The target was the bacterial CRISPR type III-B/RAMP module-associated protein Cmr5.

Target sequence: MTAQTREQQRALDVYARVRTARDKGKALCAEYKPRVNGLGAAVLRDGLAAALAFLEREVKSNAAAQHLLEDLTWCLERARLPGLSEPSLKRLGLPGAVRALGLNEYMLATRESLRLLVWFRRAVQATFPLEEREHA

Starting minibinder sequence: SDNMSVPEAIKEIRKQVMELLGIKSFEEANRIAHQSINYLALNMPDGVSIEDAIYEVWAERLAQ

This is the structural model for those sequences.
Amino acid sequence: MTAQTREQQRALDVYARVRTARDKGKALCAEYKPRVNGLGAAVLRDGLAAALAFLEREVKSNAAAQHLLEDLTWCLERARLPGLSEPSLKRLGLPGAVRALGLNEYMLATRESLRLLVWFRRAVQATFPLEEREHA
Amino acid sequence: SDNMSVPEAIKEIRKQVMELLGIKSFEEANRIAHQSINYLALNMPDGVSIEDAIYEVWAERLAQ
């Protein structure tokens, strides 16, 4: 058993994934950061299941959406939540696995996702290149 | 106690949102229902009732 707190473990897991995304290049960073921010807002506004469904729609056409979905999936599997085991995540994907949860499991997944997304926001802010607004 | 499915829970909570707040829009009531579950999740295990969560979410929306 590690001596690290759960919060420290969340941070380490998230920074590891975000650094991999950063290393894929500046173009992916430009697409990944707004999707991190947007995903957190969508969970708060619409709930976890709907937020993941919106992200899922983009994964075929957007490498950053795919990367973010994979990164969050990896972090949630490591959180060892009931109903989000590796077999379920492999079989259904994260959006499908979340849709299959009972209410208590869903609430735990929601809380963990929000906690992770705080770290995702911090990590992209800390490690991604500074940007002019991208033609906004 | 029993672990209700998320769709069943949303349906029941949405009904309560419509009754308690007088909201007729399905889409709006559905959004408040999901936000109420978020509130419950963030306040586990503090014993917050669904009715309290609904009113807290509604108060936050009015303040925006």

All structures and binding effects described here were computed, not measured, and may be mistaken.

The first mutant combined Met4→Phe, in the binder's opening loop, with Ala41→Val in helix 2. Met4 had formed a backbone-to-backbone hydrogen bond with target Leu103, and Ala41 had rested against target Met107 and Thr110. The predicted effect was strongly negative, and the starting sequence remained the working design. No reliable bound arrangement emerged. A branched valine may be too bulky for the space an alanine methyl occupies, although the loop replacement could also have contributed.

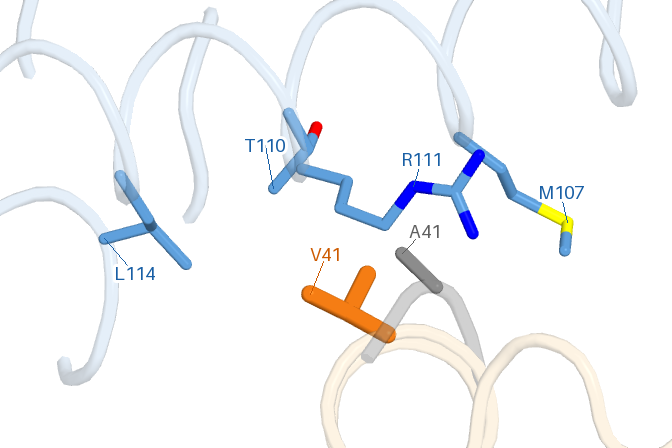
Ala41→Val beside target Met107, Thr110, Arg111 and Leu114, with the old side chain gray, the new one orange and target residues blue. These views use one predicted model apiece and draw its polar contacts as dashes; the discussion ignores those that don't recur across predictions.

Ala9→Gly in helix 1 was next paired with Asn38→Glu in helix 2. Ala9 had touched target Leu103, while Asn38 had hydrogen-bonded to the backbone of target Val43 and Leu44. By the model, this mutant was far less likely to bind, and its placement was uncertain. Glycine removes a packing methyl and loosens helices, and glutamate cannot donate hydrogen bonds as an amide does; either could account for the loss.

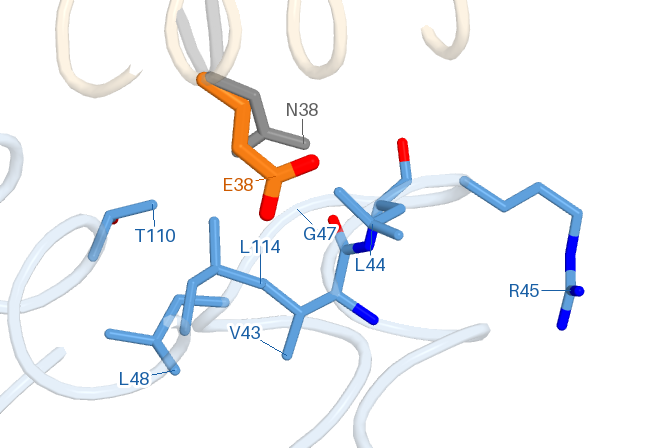
Asn38→Glu, laid onto the earlier design's pose, near target Val43, Leu44, Arg45 and Gly47.

Arg31→Ala and Asn38→Gln both lay in helix 2. Arg31 had leaned on target Arg45 and formed a salt bridge with target Asp46, close to the backbone held by Asn38. The modelled interface deteriorated sharply. Ala31 made no lasting contact, and Gln38 only grazed the target around Val43, Leu44 and Thr110. The lost salt bridge may have mattered, and glutamine's extra methylene probably carried its amide out of hydrogen-bonding position.

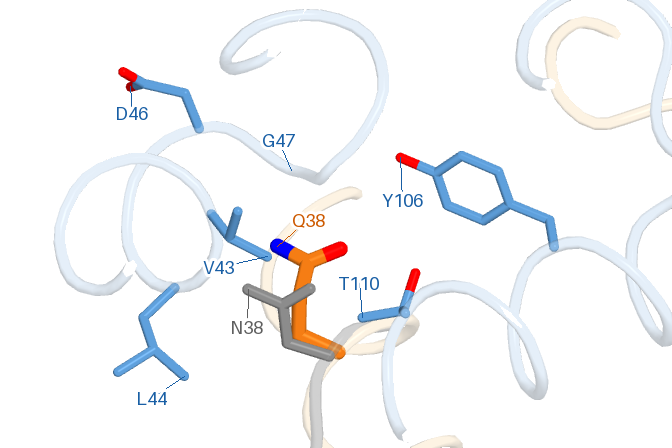
Asn38→Gln with target Val43, Leu44, Asp46, Gly47, Tyr106 and Thr110.

Another mutant carried Asp2→Gly in the opening loop, Val6→Ile in helix 1 and Pro45→Asp in helix 2. Of the old residues, only Val6 had a steady partner, target Tyr106. The combination was predicted to be helpful and became the working design. The backbone of Gly2 hydrogen-bonded to target Asn104, Ile6 kept the contact with Tyr106, and Asp45 formed a salt bridge with target Arg111. The new charge pair is an attractive explanation, but its share could not be separated from the others.

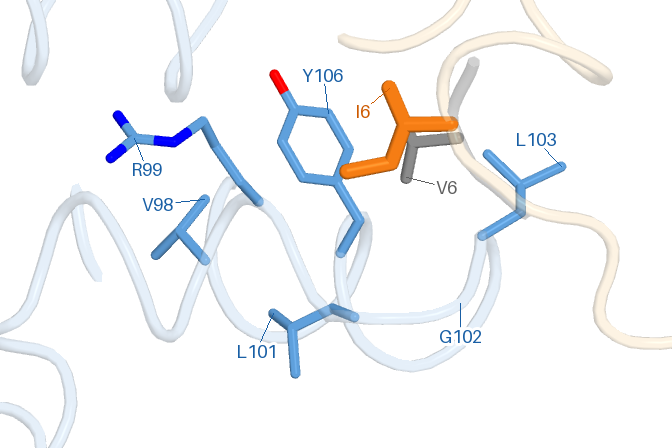
Val6→Ile among target Val98, Arg99, Leu103 and Tyr106.

On this background, Met44→Leu in helix 2 was joined by Ile50→Pro in helix 3. Met44 had lain against target Met107 and Leu108, whereas Ile50 had no stable contact. Predicted binding was essentially unchanged, so neither replacement was kept. Leu44 retained both partners and also reached target Arg111, Pro50 stayed out of the interface, and binder Leu40 lost its contact with Met107. A gain and a loss may have cancelled.

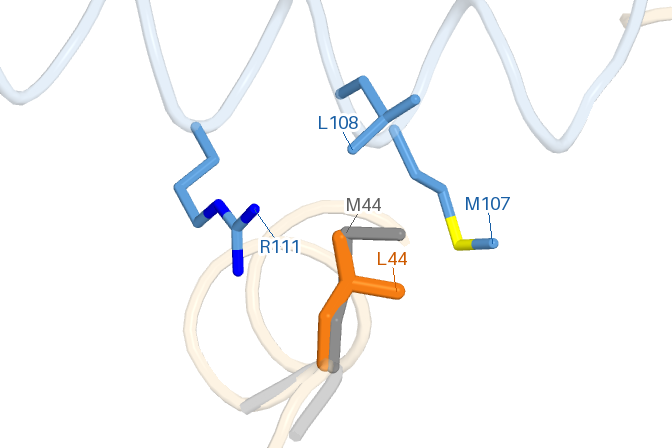
Met44→Leu with target Met107, Leu108 and Arg111.

Met44→Leu was then combined with Leu40→Arg, one helical turn away, where leucine had shared target Met107 with Met44. The mutant was expected to be a weaker binder and was set aside. Arg40 still touched Met107, Leu44 again added target Arg111, and binder Ile6 gained target Leu103. These contacts did not explain the decline.

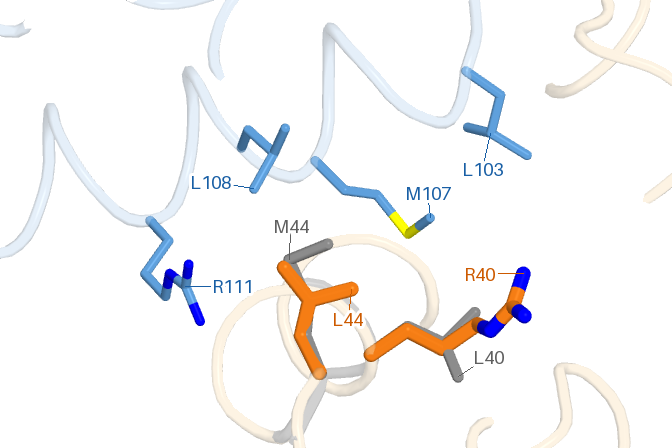
Met44→Leu and Leu40→Arg with target Leu103, Met107, Leu108 and Arg111.

The loop replacements Asn3→Met and Met4→Tyr came with Arg31→His. Asn3 had touched target Gly102 and hydrogen-bonded to the backbone of Leu103 and Asn104, beside the backbone bond from Met4 to Leu103. In the working design, Arg31 only brushed target Arg45 and Asp46. The set was predicted to be very harmful. Met3 lost steady contact, Tyr4 merely skimmed target residues 101 to 103, and His31 remained marginal. The loop seems to have come loose, plausibly because a methionine side chain cannot reproduce asparagine's hydrogen bonds.

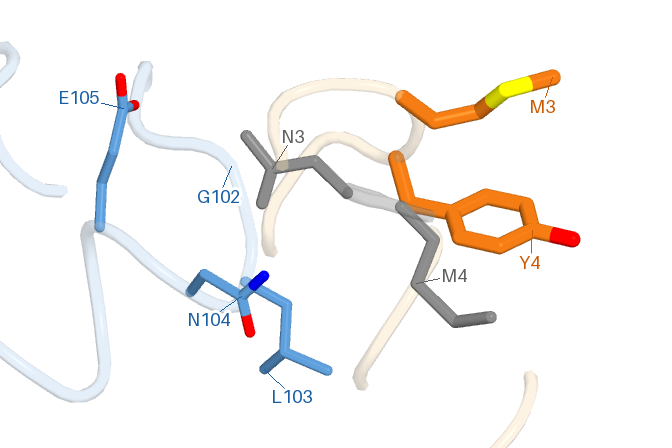
Asn3→Met and Met4→Tyr alongside target Gly102, Leu103, Asn104 and Glu105.

His34→Asn was tried with Ala41→Val. His34, in helix 2, had pressed against target Asp46 and hydrogen-bonded to its backbone; Ala41 had sat on target Met107 and Thr110. A much weaker binder was predicted. Asn34 kept the contact without the hydrogen bond, and Val41 additionally touched target Arg111. Elsewhere, binder Ile6 gained backbone bonds to target Arg99 and Leu101 and a contact with Leu103, but binder Met4 and Ala9 lost Leu103, and binder Leu42 lost target Leu114. Such scattered changes suggest that the whole binder shifted, perhaps to accommodate valine.

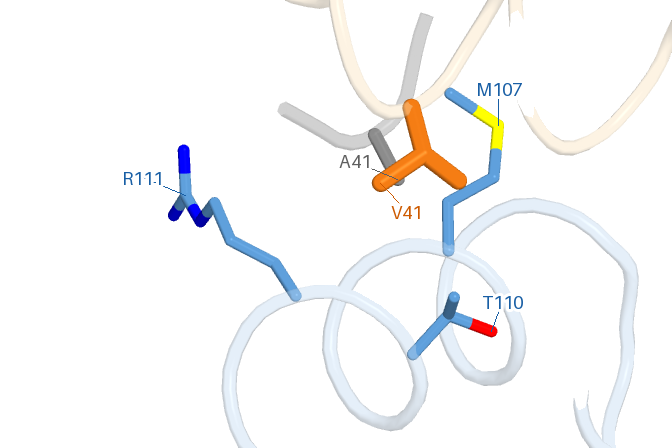
Ala41→Val against target Met107, Thr110 and Arg111.

Arg31→Gly, Ile37→Val and Leu40→Phe altered a long stretch of helix 2. Arg31 had been peripheral, but Ile37 had nestled against target Leu103 and Tyr106, and Leu40 against Met107. The predicted effect was severely negative, with no dependable complex to inspect. Shortening Ile37 may have left a gap in the hydrophobic packing, though a rigid ring at position 40 or a helix-weakening glycine could also have been responsible.

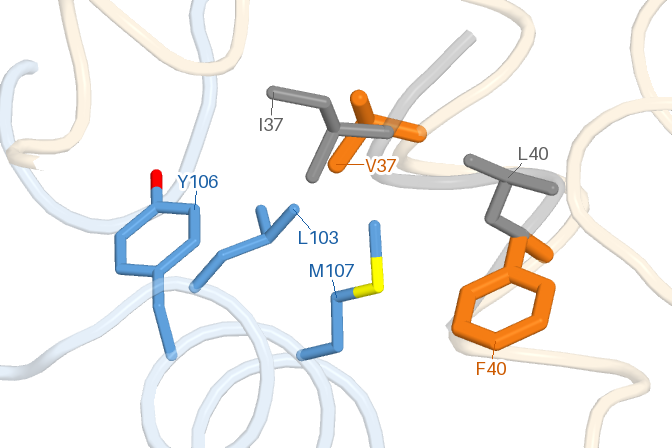
Ile37→Val and Leu40→Phe with target Leu103, Tyr106 and Met107.

Arg31→Trp was coupled with Gln35→Asp, also in helix 2. Gln35 had hydrogen-bonded to the backbone of target Arg45, which Arg31 lightly touched along with Asp46. The model judged this mutant much less likely to bind and could not settle on a position for it. Aspartate is shorter than glutamine, lacks its donor group and would bring negative charge near Asp46, all plausible liabilities alongside the bulk of tryptophan.

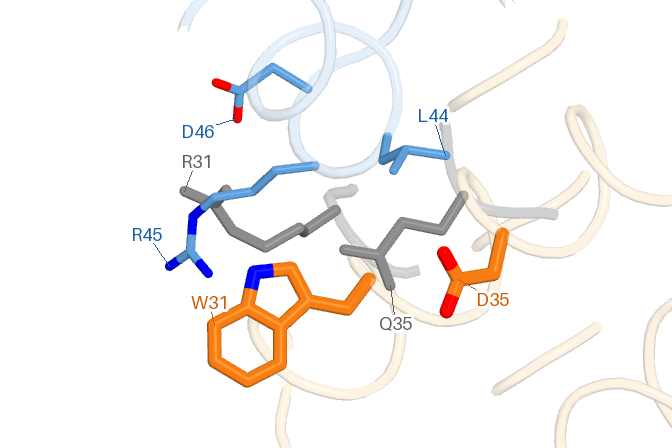
Arg31→Trp and Gln35→Asp near target Leu44, Arg45 and Asp46.

Ile6→Glu in helix 1 and Leu42→Lys in helix 2 changed the residues that had met target Tyr106 and Leu114, respectively. Together they were predicted to be highly harmful, and no trustworthy binding geometry was found. Both put a charge where a hydrocarbon side chain had been, and the cost of stripping water from those charges probably went unrepaid.

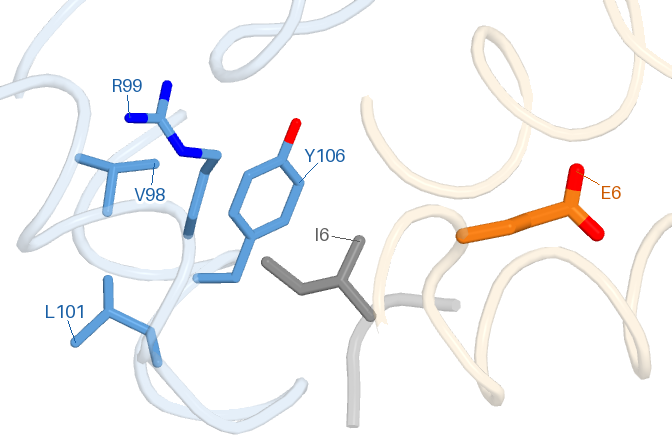
Ile6→Glu, superimposed on the earlier design's pose, with target Val98, Arg99, Leu101 and Tyr106.

A further mutant contained Arg31→Asn, Ala41→Val and Asp45→Trp. Arg31 had skirted target Arg45 and Asp46, Ala41 had contacted Met107 and Thr110, and Asp45 had paired with Arg111. It was expected to be a far weaker binder, and its contacts could not be assigned with confidence. Tryptophan cannot form the salt bridge, and the recurrence of a large loss with valine in different company strengthened the suspicion that position 41 had little room.

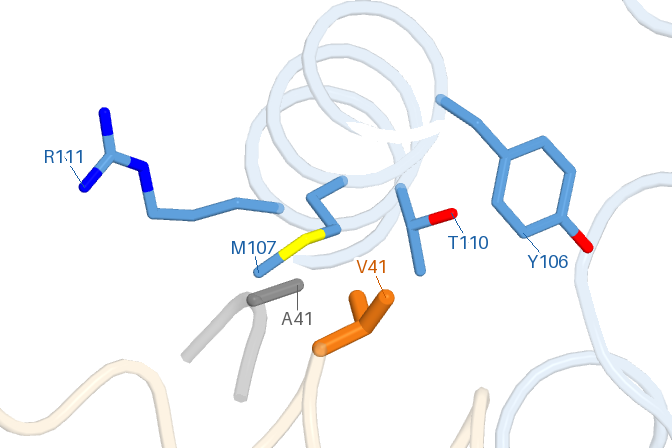
Ala41→Val with target Tyr106, Met107, Thr110 and Arg111.

Arg31→Asn appeared again with Asn38→Arg, which replaced the amide bonded to the backbone of target Val43 and Leu44. The modelled interface deteriorated greatly. Asn31 made only glancing contact with target Arg45, Arg38 lay against target Leu44 and Leu114 without the former hydrogen bonds, and binder Leu40 parted from target Met107. A long, charged side chain between these leucines may have pushed helix 2 out of place.

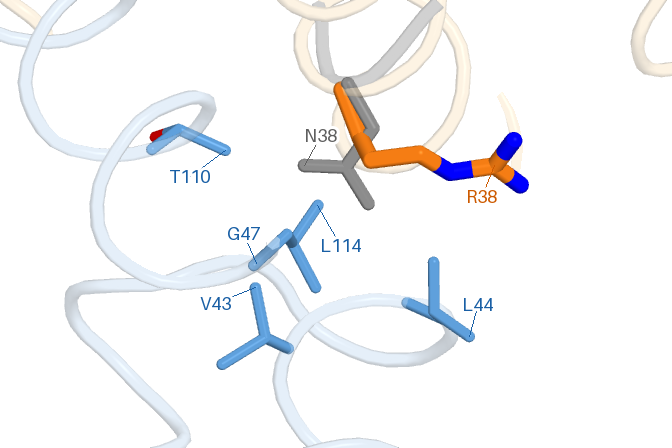
Asn38→Arg among target Val43, Leu44, Gly47, Thr110 and Leu114.

The adjacent replacements Ala41→Gly and Leu42→Phe involved the part of helix 2 that had covered target Met107, Thr110 and Leu114. By the model, binding became far less likely, and no convincing complex formed. Glycine would remove a packing methyl and make the helix more flexible, while phenylalanine might not fit where leucine had. The pairing left both explanations open.

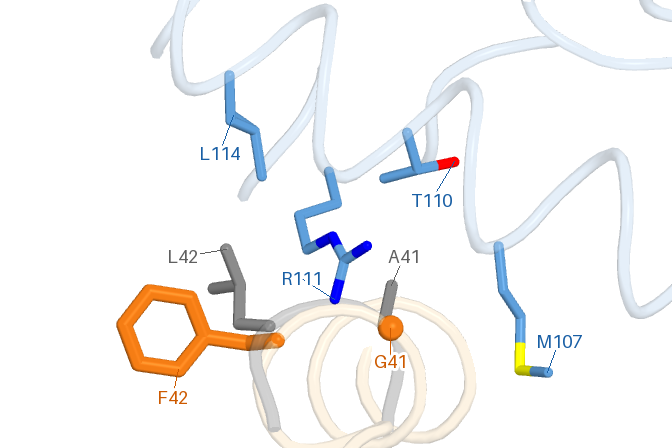
Ala41→Gly and Leu42→Phe facing target Met107, Thr110, Arg111 and Leu114.

Asn38→Thr was introduced with Met44→Leu. The asparagine had bonded to the backbone of target Val43 and Leu44, and the methionine had touched target Met107 and Leu108. The modelled interface improved, and both replacements entered the working design. Thr38 rested against target Leu44, while the binder's Leu44 contacted Met107, Leu108 and Arg111. The hydrogen bonds of Asn38 were thus dispensable in this setting. Since glutamate, glutamine and arginine had all accompanied large losses, compactness may matter more at position 38, although neither replacement was tested alone.

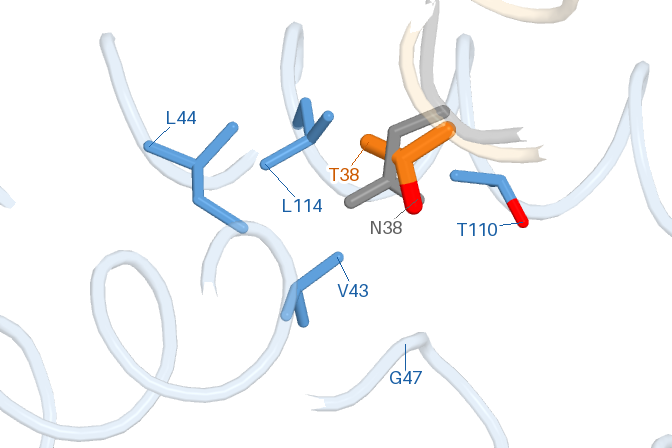
Asn38→Thr with target Val43, Leu44, Gly47, Thr110 and Leu114.

Leu40→Glu, Ala41→Tyr and Leu42→Phe changed consecutive residues that had together engaged target Met107, Thr110 and Leu114. The predicted effect was heavily negative, and the binder could not be placed reliably. If valine was already crowded at position 41, tyrosine would be much more so, though the flanking replacements may have added to the damage.

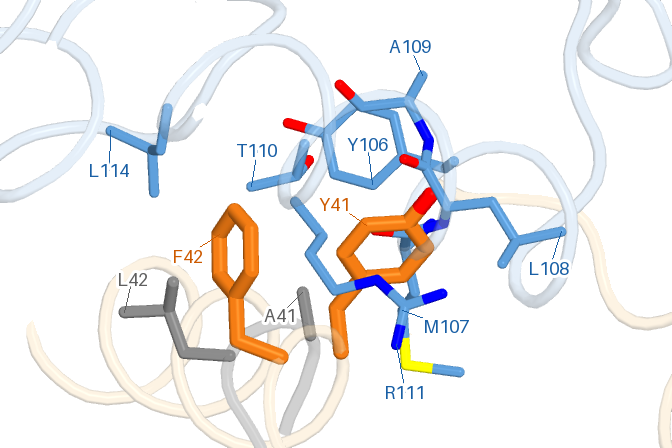
Leu42→Phe and Ala41→Tyr, laid onto the earlier design's pose, near target Met107, Thr110, Arg111 and Leu114.

Leu40→Ile, Ala41→Ile and Leu44→Val followed. All three old residues had touched target Met107, with Ala41 also meeting Thr110 and binder Leu44 reaching Leu108 and Arg111. The mutant was expected to bind much more weakly, and its bound structure was unresolved. Hydrophobic character alone was evidently insufficient. Each new side chain branches at the β-carbon, which tends to disfavor a helix and places bulk close to the backbone.

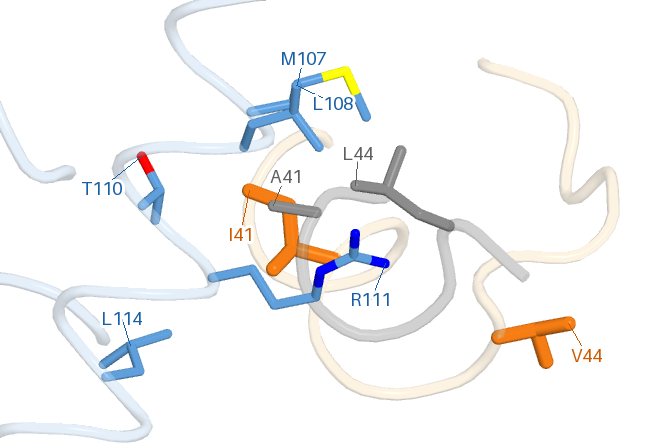
Ala41→Ile and Leu44→Val with target Met107, Leu108, Thr110, Arg111 and Leu114.

Leu40→Arg returned together with Ala59→Lys in helix 3. Leu40 had rested on target Met107, and Ala59 had no persistent target contact. The predicted effect was positive, and this mutant became the working design. Arg40 kept the Met107 contact, presumably through its hydrocarbon stem, while Lys59 found no steady partner. The contacts offered no clear reason for the gain. Arg40 had earlier appeared in a mutant predicted to be weaker, so the benefit may have come from Lys59 or depended on the background, which now included Thr38.

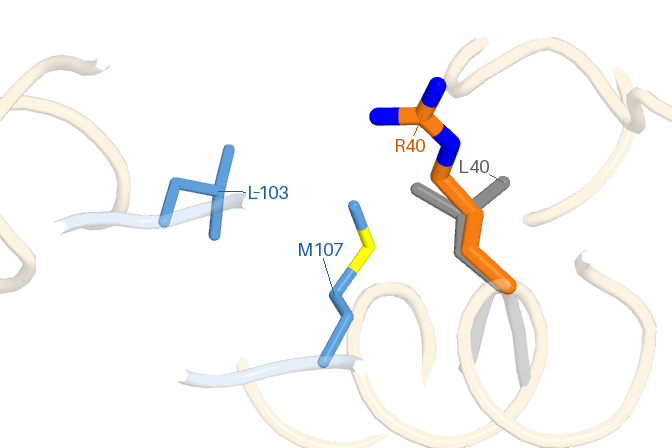
Leu40→Arg beside target Leu103 and Met107.

Arg31→Ile was combined with Ala41→Glu. Arg31 had made only faint contact with target Arg45 and Asp46, while Ala41 still sat against target Met107 and Thr110. The pair was predicted to be very harmful and was not kept. No credible bound arrangement was obtained. Glutamate probably brought both excess size and an unwelcome charge to a tight site, though a contribution from Ile31 could not be excluded.

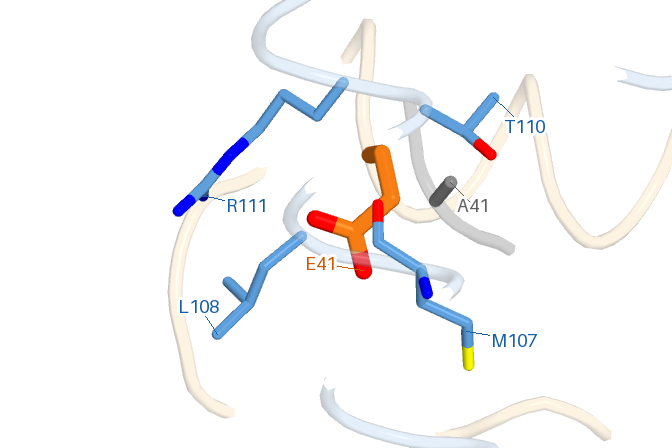
Ala41→Glu with target Met107, Leu108, Thr110 and Arg111.

The best design overall carried Asp2→Gly, Val6→Ile, Asn38→Thr, Leu40→Arg, Met44→Leu, Pro45→Asp and Ala59→Lys. By the model, it was far more likely to bind than the starting design, and its interface was predicted with confidence.

Final sequence: SGNMSIPEAIKEIRKQVMELLGIKSFEEANRIAHQSITYRALNLDDGVSIEDAIYEVWKERLAQ

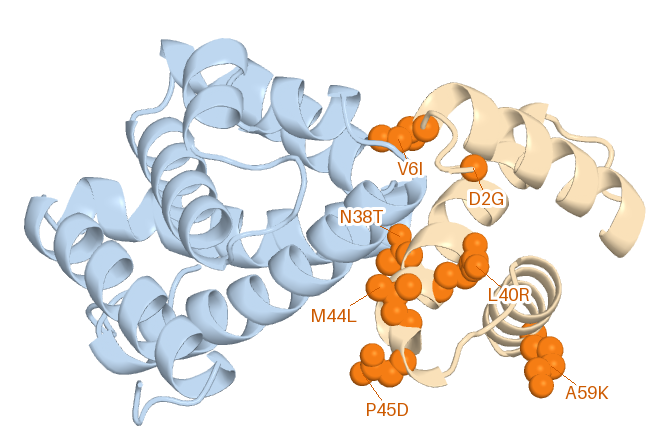
The whole final complex, with the target pale blue, the binder pale orange and side chains that differ from the start as orange spheres.

The predictions favored a binder that laid helix 2 along the target surface running from Leu103 to Leu114. Aliphatic side chains carried much of this contact: binder Ile37 on target Leu103 and Tyr106, Leu42 on Leu114, and Leu44 on Met107, Leu108 and Arg111. Helix 1 added Ile6 against target Arg99 and Tyr106, and Ala9 against Leu103. Position 41 appeared to need alanine, since every mutant that changed it fared far worse, albeit always with other replacements. Position 40 could meet Met107 with leucine or arginine, and position 38 suited a compact residue such as asparagine or threonine, although Thr38 was not among the final complex's steady contacts.

Polar contacts framed this core. Binder Asn3 and the backbone of Met4 held the target backbone around Leu103 and Asn104, His34 met target Asp46, Gln35 bonded to the backbone of target Arg45, and an acidic residue at binder position 45 paired with target Arg111. Arg31 was peripheral, yet no mutant that replaced it was kept, so its freedom to vary remained unproven. On the whole, the predictions argued against bulk or β-branching at position 41, long side chains at 38, charges at 6, 41 or 42, glycine within the contacting helices, and loss of the amides at 3 and 35.